Minibinder variants against an HTH LytTR-type domain-containing protein

The target was an HTH LytTR-type domain-containing protein from Paenibacillus.

Target sequence: MDIPVVDLKTGTPKVIQSKHVIFFESKEGDTIIHTRTAEYRPAYALRDFAPILLPEGFETLEKSNLTNMTEVMDYDSSSKKAFFDKSRKGKHVNVSRRNKEKLEGI

Starting binder sequence: QLSERYPKFSEEDLKVIAALLKMAEGDPEFLQQIRAKIGFDKSDAEFEEFVADVRKNPGKPKHSPKIFMEFIASFMRSLQ

Here is the predicted structure of the unmutated complex.
Amino acid sequence: MDIPVVDLKTGTPKVIQSKHVIFFESKEGDTIIHTRTAEYRPAYALRDFAPILLPEGFETLEKSNLTNMTEVMDYDSSSKKAFFDKSRKGKHVNVSRRNKEKLEGI
Amino acid sequence: QLSERYPKFSEEDLKVIAALLKMAEGDPEFLQQIRAKIGFDKSDAEFEEFVADVRKNPGKPKHSPKIFMEFIASFMRSLQ
């Protein structure tokens, strides 16, 4: 789906596509949308996106995130972090104990 | 309510405008694009009052966030 956002680096309004999103996070009461290359602020909260994006292969891996599972490339069970690259040095999300089964086969 | 003061705009229109005005914070160029697109042809002072009124009283959405996101995205694409 198309998501209206503001680019956090430039302050520029734009429309992004959900298929390019790797994860959402809630940080200090703000919702932040991540792609591999940028960060955006939507007009809506994380809880508003969850029911819309679950059919598109997004999952809640912890209460503070909404993750595009098609974009997860690696899971470190020791740190309980899902990564969107193989290096384990890039962007990541935390995975709660009750959600670790969603990472099976990664 | 706000739709009574600004009868050109339905309550649903005002909720979309409120979301756009939130996105336009600190962006005067985008704010003027919103003004032009919604057809707010009154004075600059009247527009400033309208913006303040909408930001102060954004209302409660009656439609799902998905419907409002689609309207906002359609508006933003129309500017390109």

All structures and binding effects described here were computed rather than measured, and would need to be confirmed by experiment.

The first design, K66W, ranked lower than the starting binder. In the binder's fourth helix, K66 had rested against target I52, whereas the tryptophan variant could not be placed reliably on the target. Lysine offers a slender, flexible hydrocarbon stem, and a rigid indole may have been too bulky to take its place.

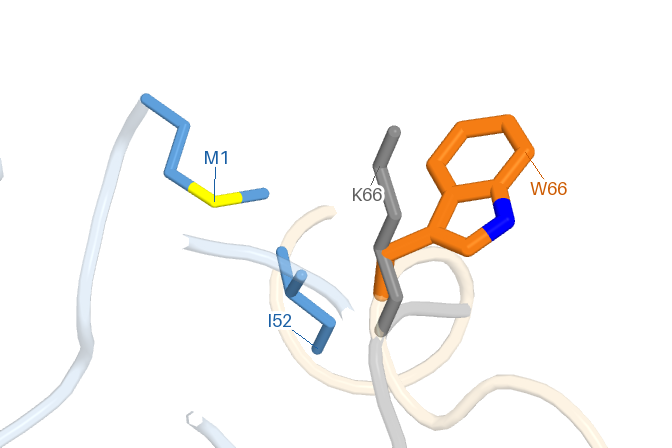
Binder mutation K66W beside target M1 and I52, with the old side chain in gray, the new one in orange and target residues in blue. Only one of the repeated predictions is pictured each time, with dashes for its possible hydrogen bonds; the text goes by what most predictions agree on, which may be fewer bonds.

The pair F30K and P65V also underperformed in silico. Binder F30, in the second helix, had covered target P13, while P65, in the fourth, had met target Y44 and D48. No dependable model of the new complex emerged. Trading an aromatic ring for a charge beside proline was a plausible cost, but the two mutations were not tested separately.

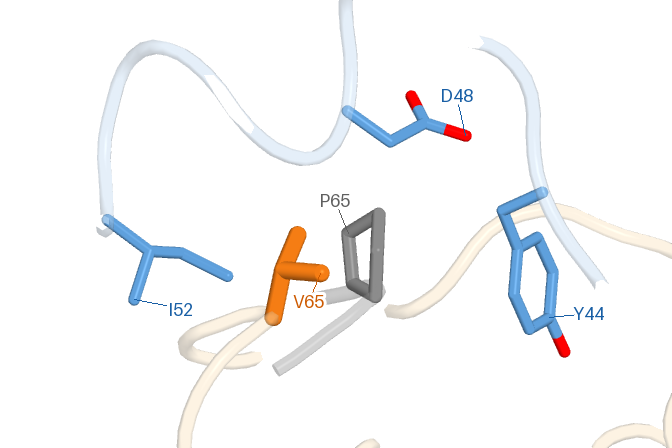
Binder mutation P65V with target Y44, D48 and I52.

Combining M23I with M69R was predicted to diminish binding. Both methionines had occupied largely nonpolar surfaces: M23, in the first helix, lay along target P4, V5 and V6, and M69, in the fourth, among target M1, P4, Y44 and F49. The variant's binding mode was uncertain. A buried arginine charge or the shorter, branched isoleucine could each have been responsible.

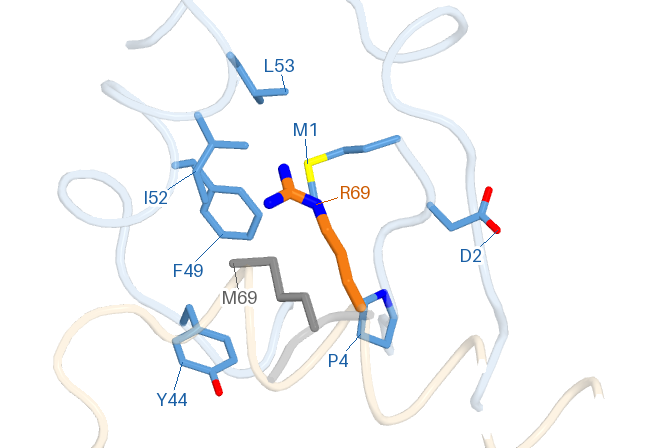
Binder mutation M69R, overlaid on the earlier design's pose, among target residues including M1, P4, Y44 and F49.

D27N gave a better predicted binder and became the parent, the design on which further mutations were made. The aspartate, in a binder loop, had only grazed target G11 and P13; asparagine formed a hydrogen bond to the backbone of G11. An amide keeps roughly the size of the carboxylate while shedding its charge and adding a hydrogen donor, which probably eased the approach to this target strand.

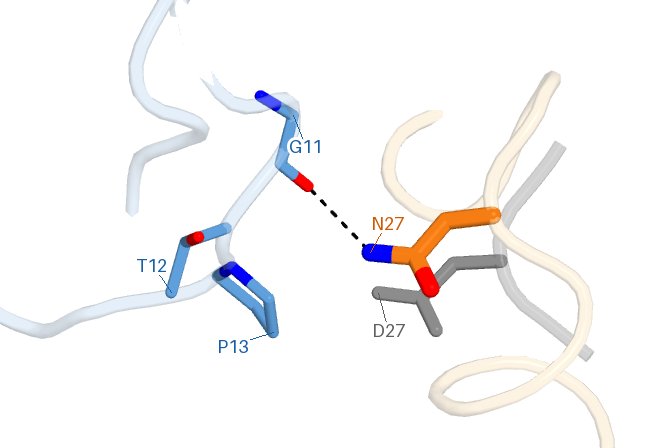
Binder mutation D27N next to target G11, T12 and P13.

I72L was predicted to be harmless, but brought no gain and was not kept. From the fourth helix, either isomer reached target P4 and Y44, although binder P65 lost its contact with target D48 in the variant. In this parent, moving the branch point of the side chain seemed to matter little.

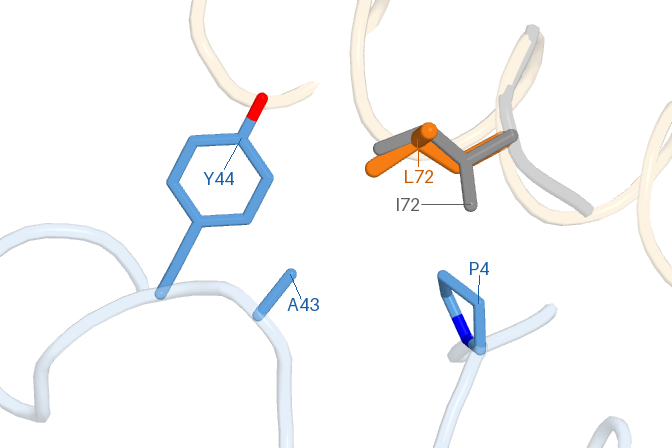
Binder mutation I72L with target P4, A43 and Y44.

At the same position, I72F ranked lower than the parent. The ring retained target P4 and Y44 and also reached A43, but the hydrogen bond from binder N27 to target G11 disappeared. The larger residue may have shifted the binder's seating, so that a local gain in contact came at a price elsewhere.

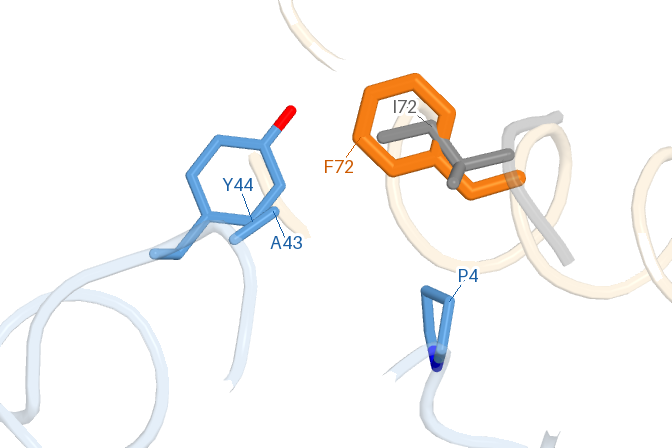
Binder mutation I72F facing target P4, A43 and Y44.

P65I was predicted to boost binding and was carried forward. In the parent, the proline touched only target D48, whereas isoleucine spanned Y44, D48 and I52. Backbone hydrogen bonds also appeared between binder M23 and E25 and target R41. The larger aliphatic side chain probably filled the space between the target's helix and its Y44 loop more completely.

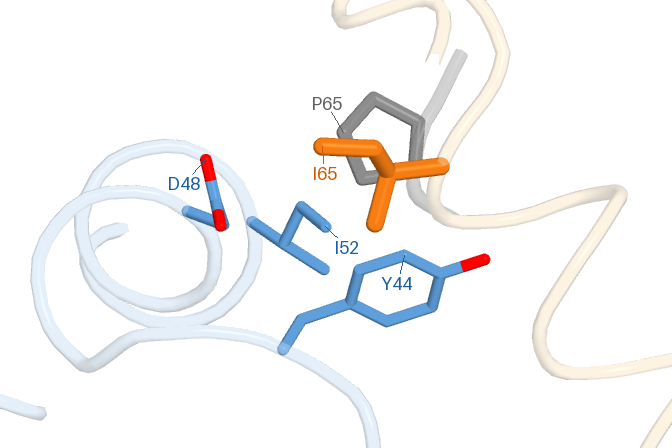
Binder mutation P65I beside target Y44, D48 and I52.

The F30V design was a poorer predicted binder. Phenylalanine had bridged target V6 and P13, but valine reached only P13. Binder M23 also lost target V6 and its hydrogen bond to R41, and binder M76 lost target P4. New contacts, from binder M23 to target P42 and binder Q80 to the backbone of target P13, apparently did not make up for the missing ring.

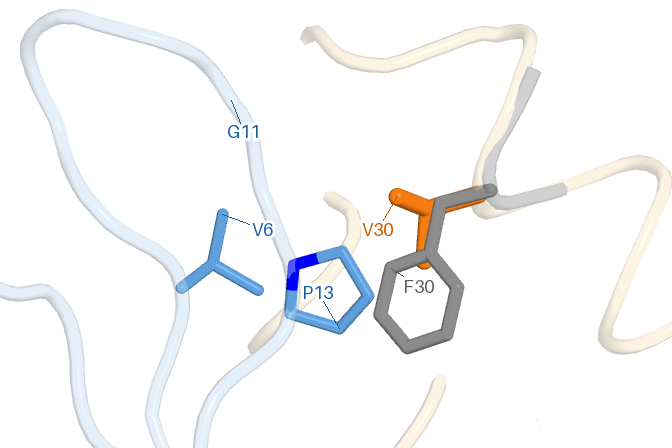
Binder mutation F30V with target V6, G11 and P13.

N27T outperformed the parent in silico and replaced it. Threonine sat against target G11 without the backbone hydrogen bond that asparagine had made, so that bond was dispensable. Taken with D27N, the result suggested that a compact, uncharged side chain was what suited this spot, where glycine leaves the target backbone open to close approach.

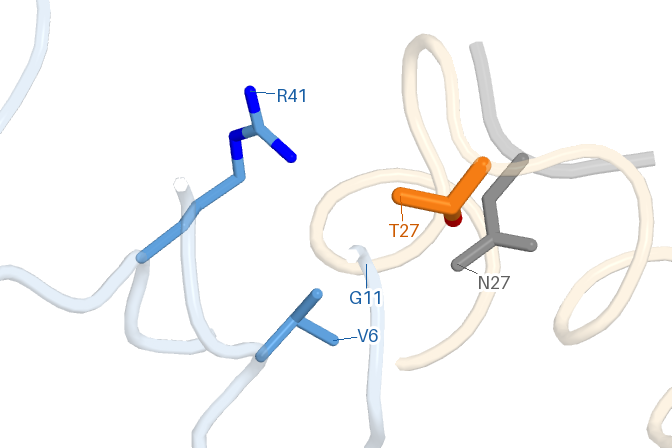
Binder mutation N27T near target V6, G11 and R41.

Together, A19P and A73M were predicted to be helpful, and both entered the parent. In the first helix, A19 had scarcely reached target A43 and Y44, whereas proline settled against Y44. In the fourth, methionine kept the alanine's contacts with target P4 and V15 and extended to D2. Binder I65 gained target F49, and binder E25 leaned on target R41 while nearing the like-charged D30. Lost were the salt bridge from binder R77 to target D2, the hydrogen bond from binder M23 to target R41, and the contact of binder M69 with target M1. Proline pairs well with aromatic rings and methionine adds pliable surface, so either mutation could have supplied the gain.

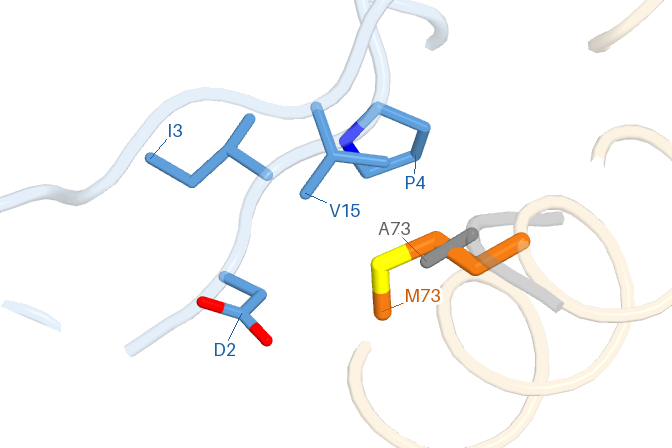
Binder mutation A73M with target D2, I3, P4 and V15.

Made again in this parent, I72L ranked far lower. Leucine now held target P4 but lost Y44. Binder E25, I65 and K66 also drew away from target R41, F49 and M1, respectively, while binder M23 picked up target P42. The mutations adopted since the earlier test may have left less room for adjustment, making a once harmless exchange costly.

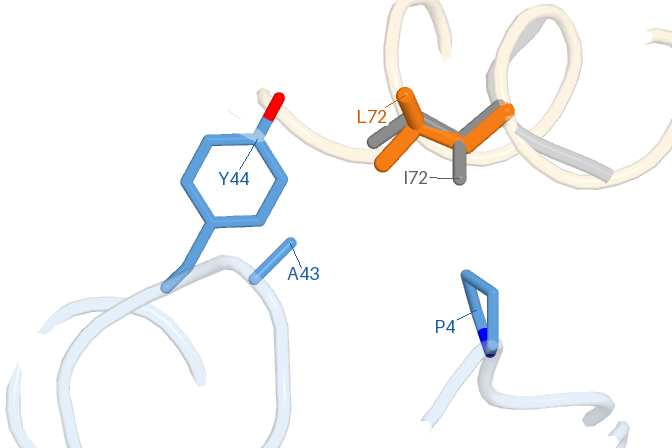
Binder mutation I72L alongside target P4, A43 and Y44.

M76V left predicted binding about unchanged and was not retained. In the fourth helix, methionine had lain across target P4, P13 and K14; valine met P13, K14 and V15. The salt bridge from binder R77 to target D2 returned, while binder I65 lost target F49 and binder K66 lost target M1. These gains and losses appeared to balance.

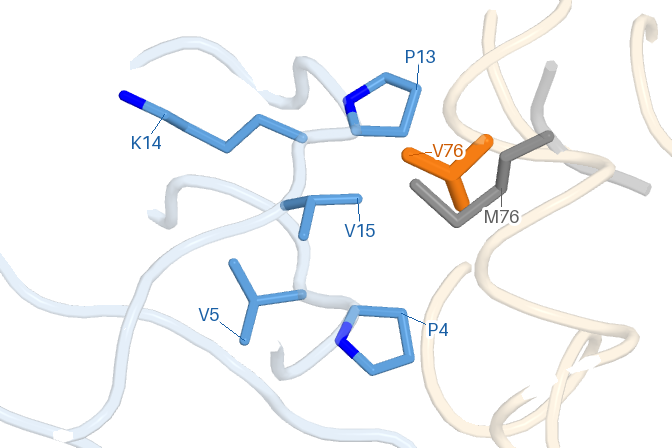
Binder mutation M76V among target P4, V5, P13, K14 and V15.

T27Q underperformed the parent in silico. Glutamine kept target G11 and added V6, and binder M69 regained target M1, but binder E25, I65 and K66 no longer nestled against target R41, F49 and M1, respectively. The longer side chain may have nudged the interface out of register, consistent with a preference for a compact residue in this loop.

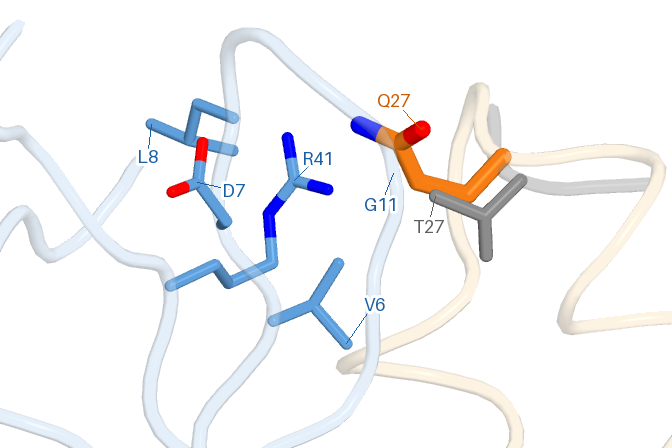
Binder mutation T27Q with target V6, D7, L8, G11 and R41.

The combination of F30M and M69S was predicted to be very harmful. Methionine at binder position 30 kept target V6 but lost P13, and serine made no lasting contact where M69 had met target P4, Y44 and F49. Among other shifts, binder F68 and L79 took up contacts with target Y44 and P13, respectively. Both mutations removed nonpolar contact, a likely cause of the decline, though their shares could not be separated.

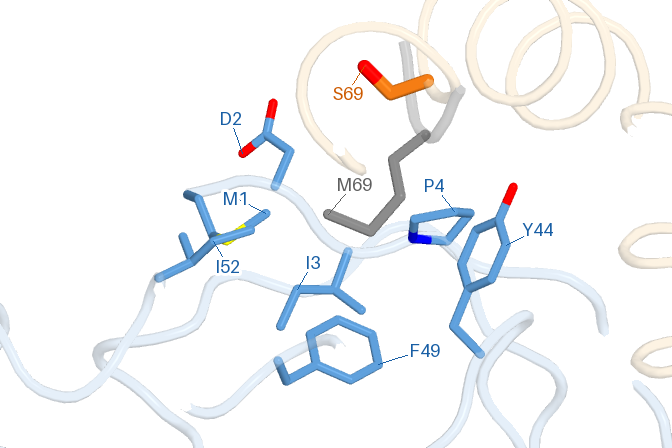
Binder mutation M69S amid target residues including P4, Y44 and F49.

F30L alone produced a far poorer predicted binder. The parent's ring had covered target V6 and P13, and with leucine the complex could no longer be modelled with confidence. Since valine had also fallen short, hydrophobicity alone seemed insufficient here; the reach and flat face of phenylalanine probably mattered.

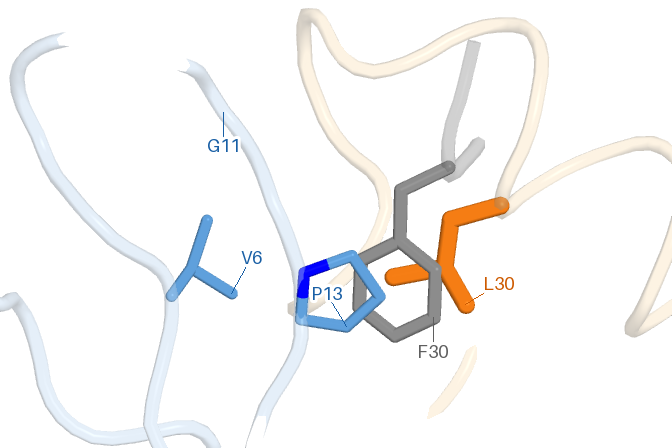
Binder mutation F30L beside target V6, G11 and P13.

A design bearing Q33Y and K66W ranked far below the parent. Binder Q33, in the second helix, had only brushed target P13, while binder K66 had lain against target M1 and I52. The variant had no well-defined position on the target. K66W had been unfavorable by itself in the starting binder, making it a likely contributor, although the tyrosine could have added to the loss.

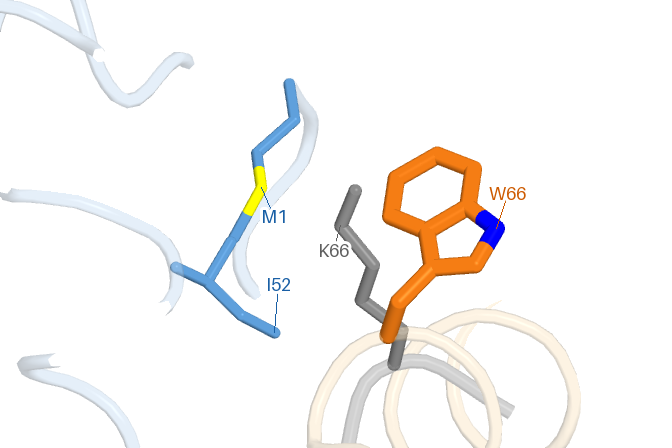
Binder mutation K66W with target M1 and I52.

P19M with P61Y was predicted to diminish binding sharply. Methionine still touched target Y44, as binder P19 had. Binder P61, in a loop, had made glancing contact with the same tyrosine, and its replacement found no steady partner. Binder M23 regained its hydrogen bond to target R41, but binder E25 and K66 lost their snug fit to target R41 and M1. These modest changes did not readily explain so large a drop; removing two prolines may have loosened the binder's backbone.

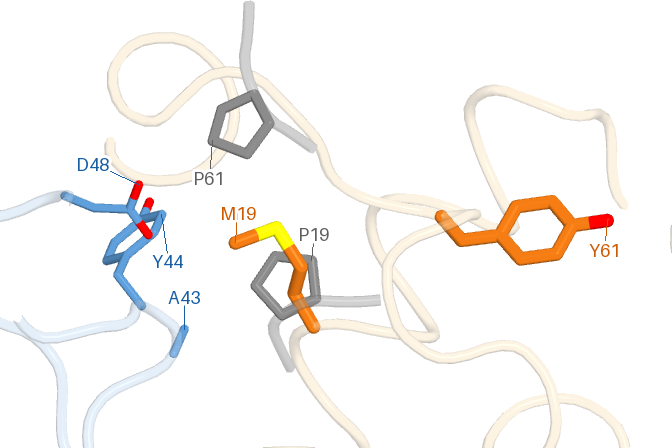
Binder mutations P19M and P61Y near target A43, Y44 and D48.

M76L ranked about level with the parent, which stayed in place. Leucine kept target P4 and P13 and gave up K14, with no changes elsewhere. As with valine, the position appeared tolerant of a differently shaped aliphatic residue.

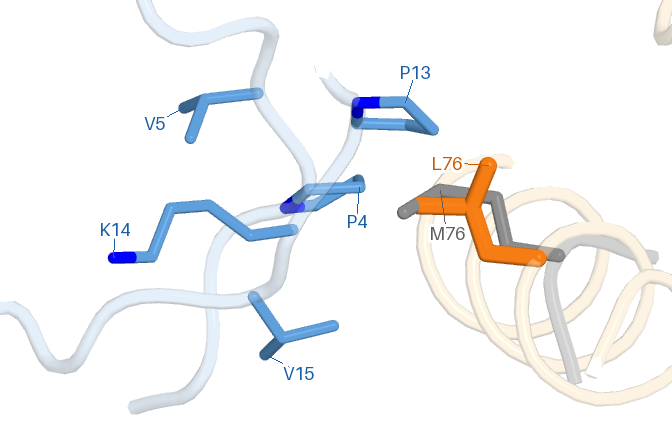
Binder mutation M76L with target P4, V5, P13, K14 and V15.

E25L together with I72W greatly underperformed in silico. Binder E25, in a loop, had rested on target R41 and made a backbone hydrogen bond to it, despite lying near the like charge of target D30. Binder I72 had fitted against target P4 and Y44. No trustworthy arrangement was obtained for the variant. The earlier I72F result pointed to crowding by tryptophan, but a cost from replacing the glutamate could not be excluded.

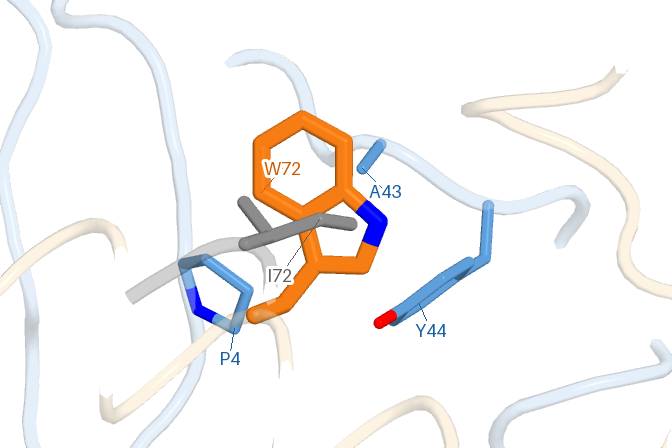
Binder mutation I72W facing target P4, A43 and Y44.

The best design overall carried A19P, D27T, P65I and A73M relative to the starting binder. It ranked far higher than the start, and its interface was predicted with confidence.

Final binder sequence: QLSERYPKFSEEDLKVIAPLLKMAEGTPEFLQQIRAKIGFDKSDAEFEEFVADVRKNPGKPKHSIKIFMEFIMSFMRSLQ

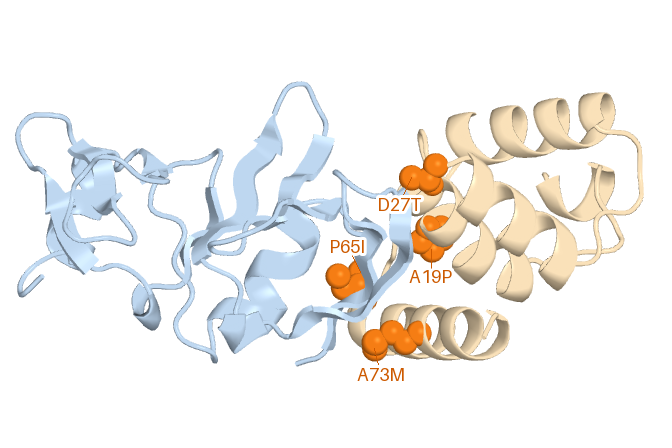
The whole final complex, with the target in pale blue, the binder in pale orange and side chains that differ from the start as orange spheres.

The predictions favored a broad nonpolar face, closely fitted to the target's strands around P4, V6 and P13 and to its patch of Y44, F49 and I52. On the strands, binder M23 covered target P4 through V6, the aromatic binder F30 bridged target V6 and P13, and a small, neutral threonine at binder position 27 did best beside target G11. The binder's fourth helix supplied I65 and M69 for the other patch and I72 between target P4 and Y44. Binder P19 and M73 were favored as a pair, while position 76 accepted methionine, leucine or valine. Around this core, binder K66 lay against target M1 and I52, binder K22 formed a salt bridge with target D30, and binder E25 engaged target R41.

The predictions disfavored removing the ring at binder position 30, placing bulky aromatics at 66 or 72, lengthening 27 to glutamine and, in the best design, even exchanging I72 for leucine. Charged or small polar residues at 69 and removal of the prolines at 19 and 61 also looked unfavorable, though only in paired mutations. Extra contacts at one position did not ensure a higher rank, and the favored side chains appeared to be those that fitted their own site while leaving the rest of the nonpolar face well seated.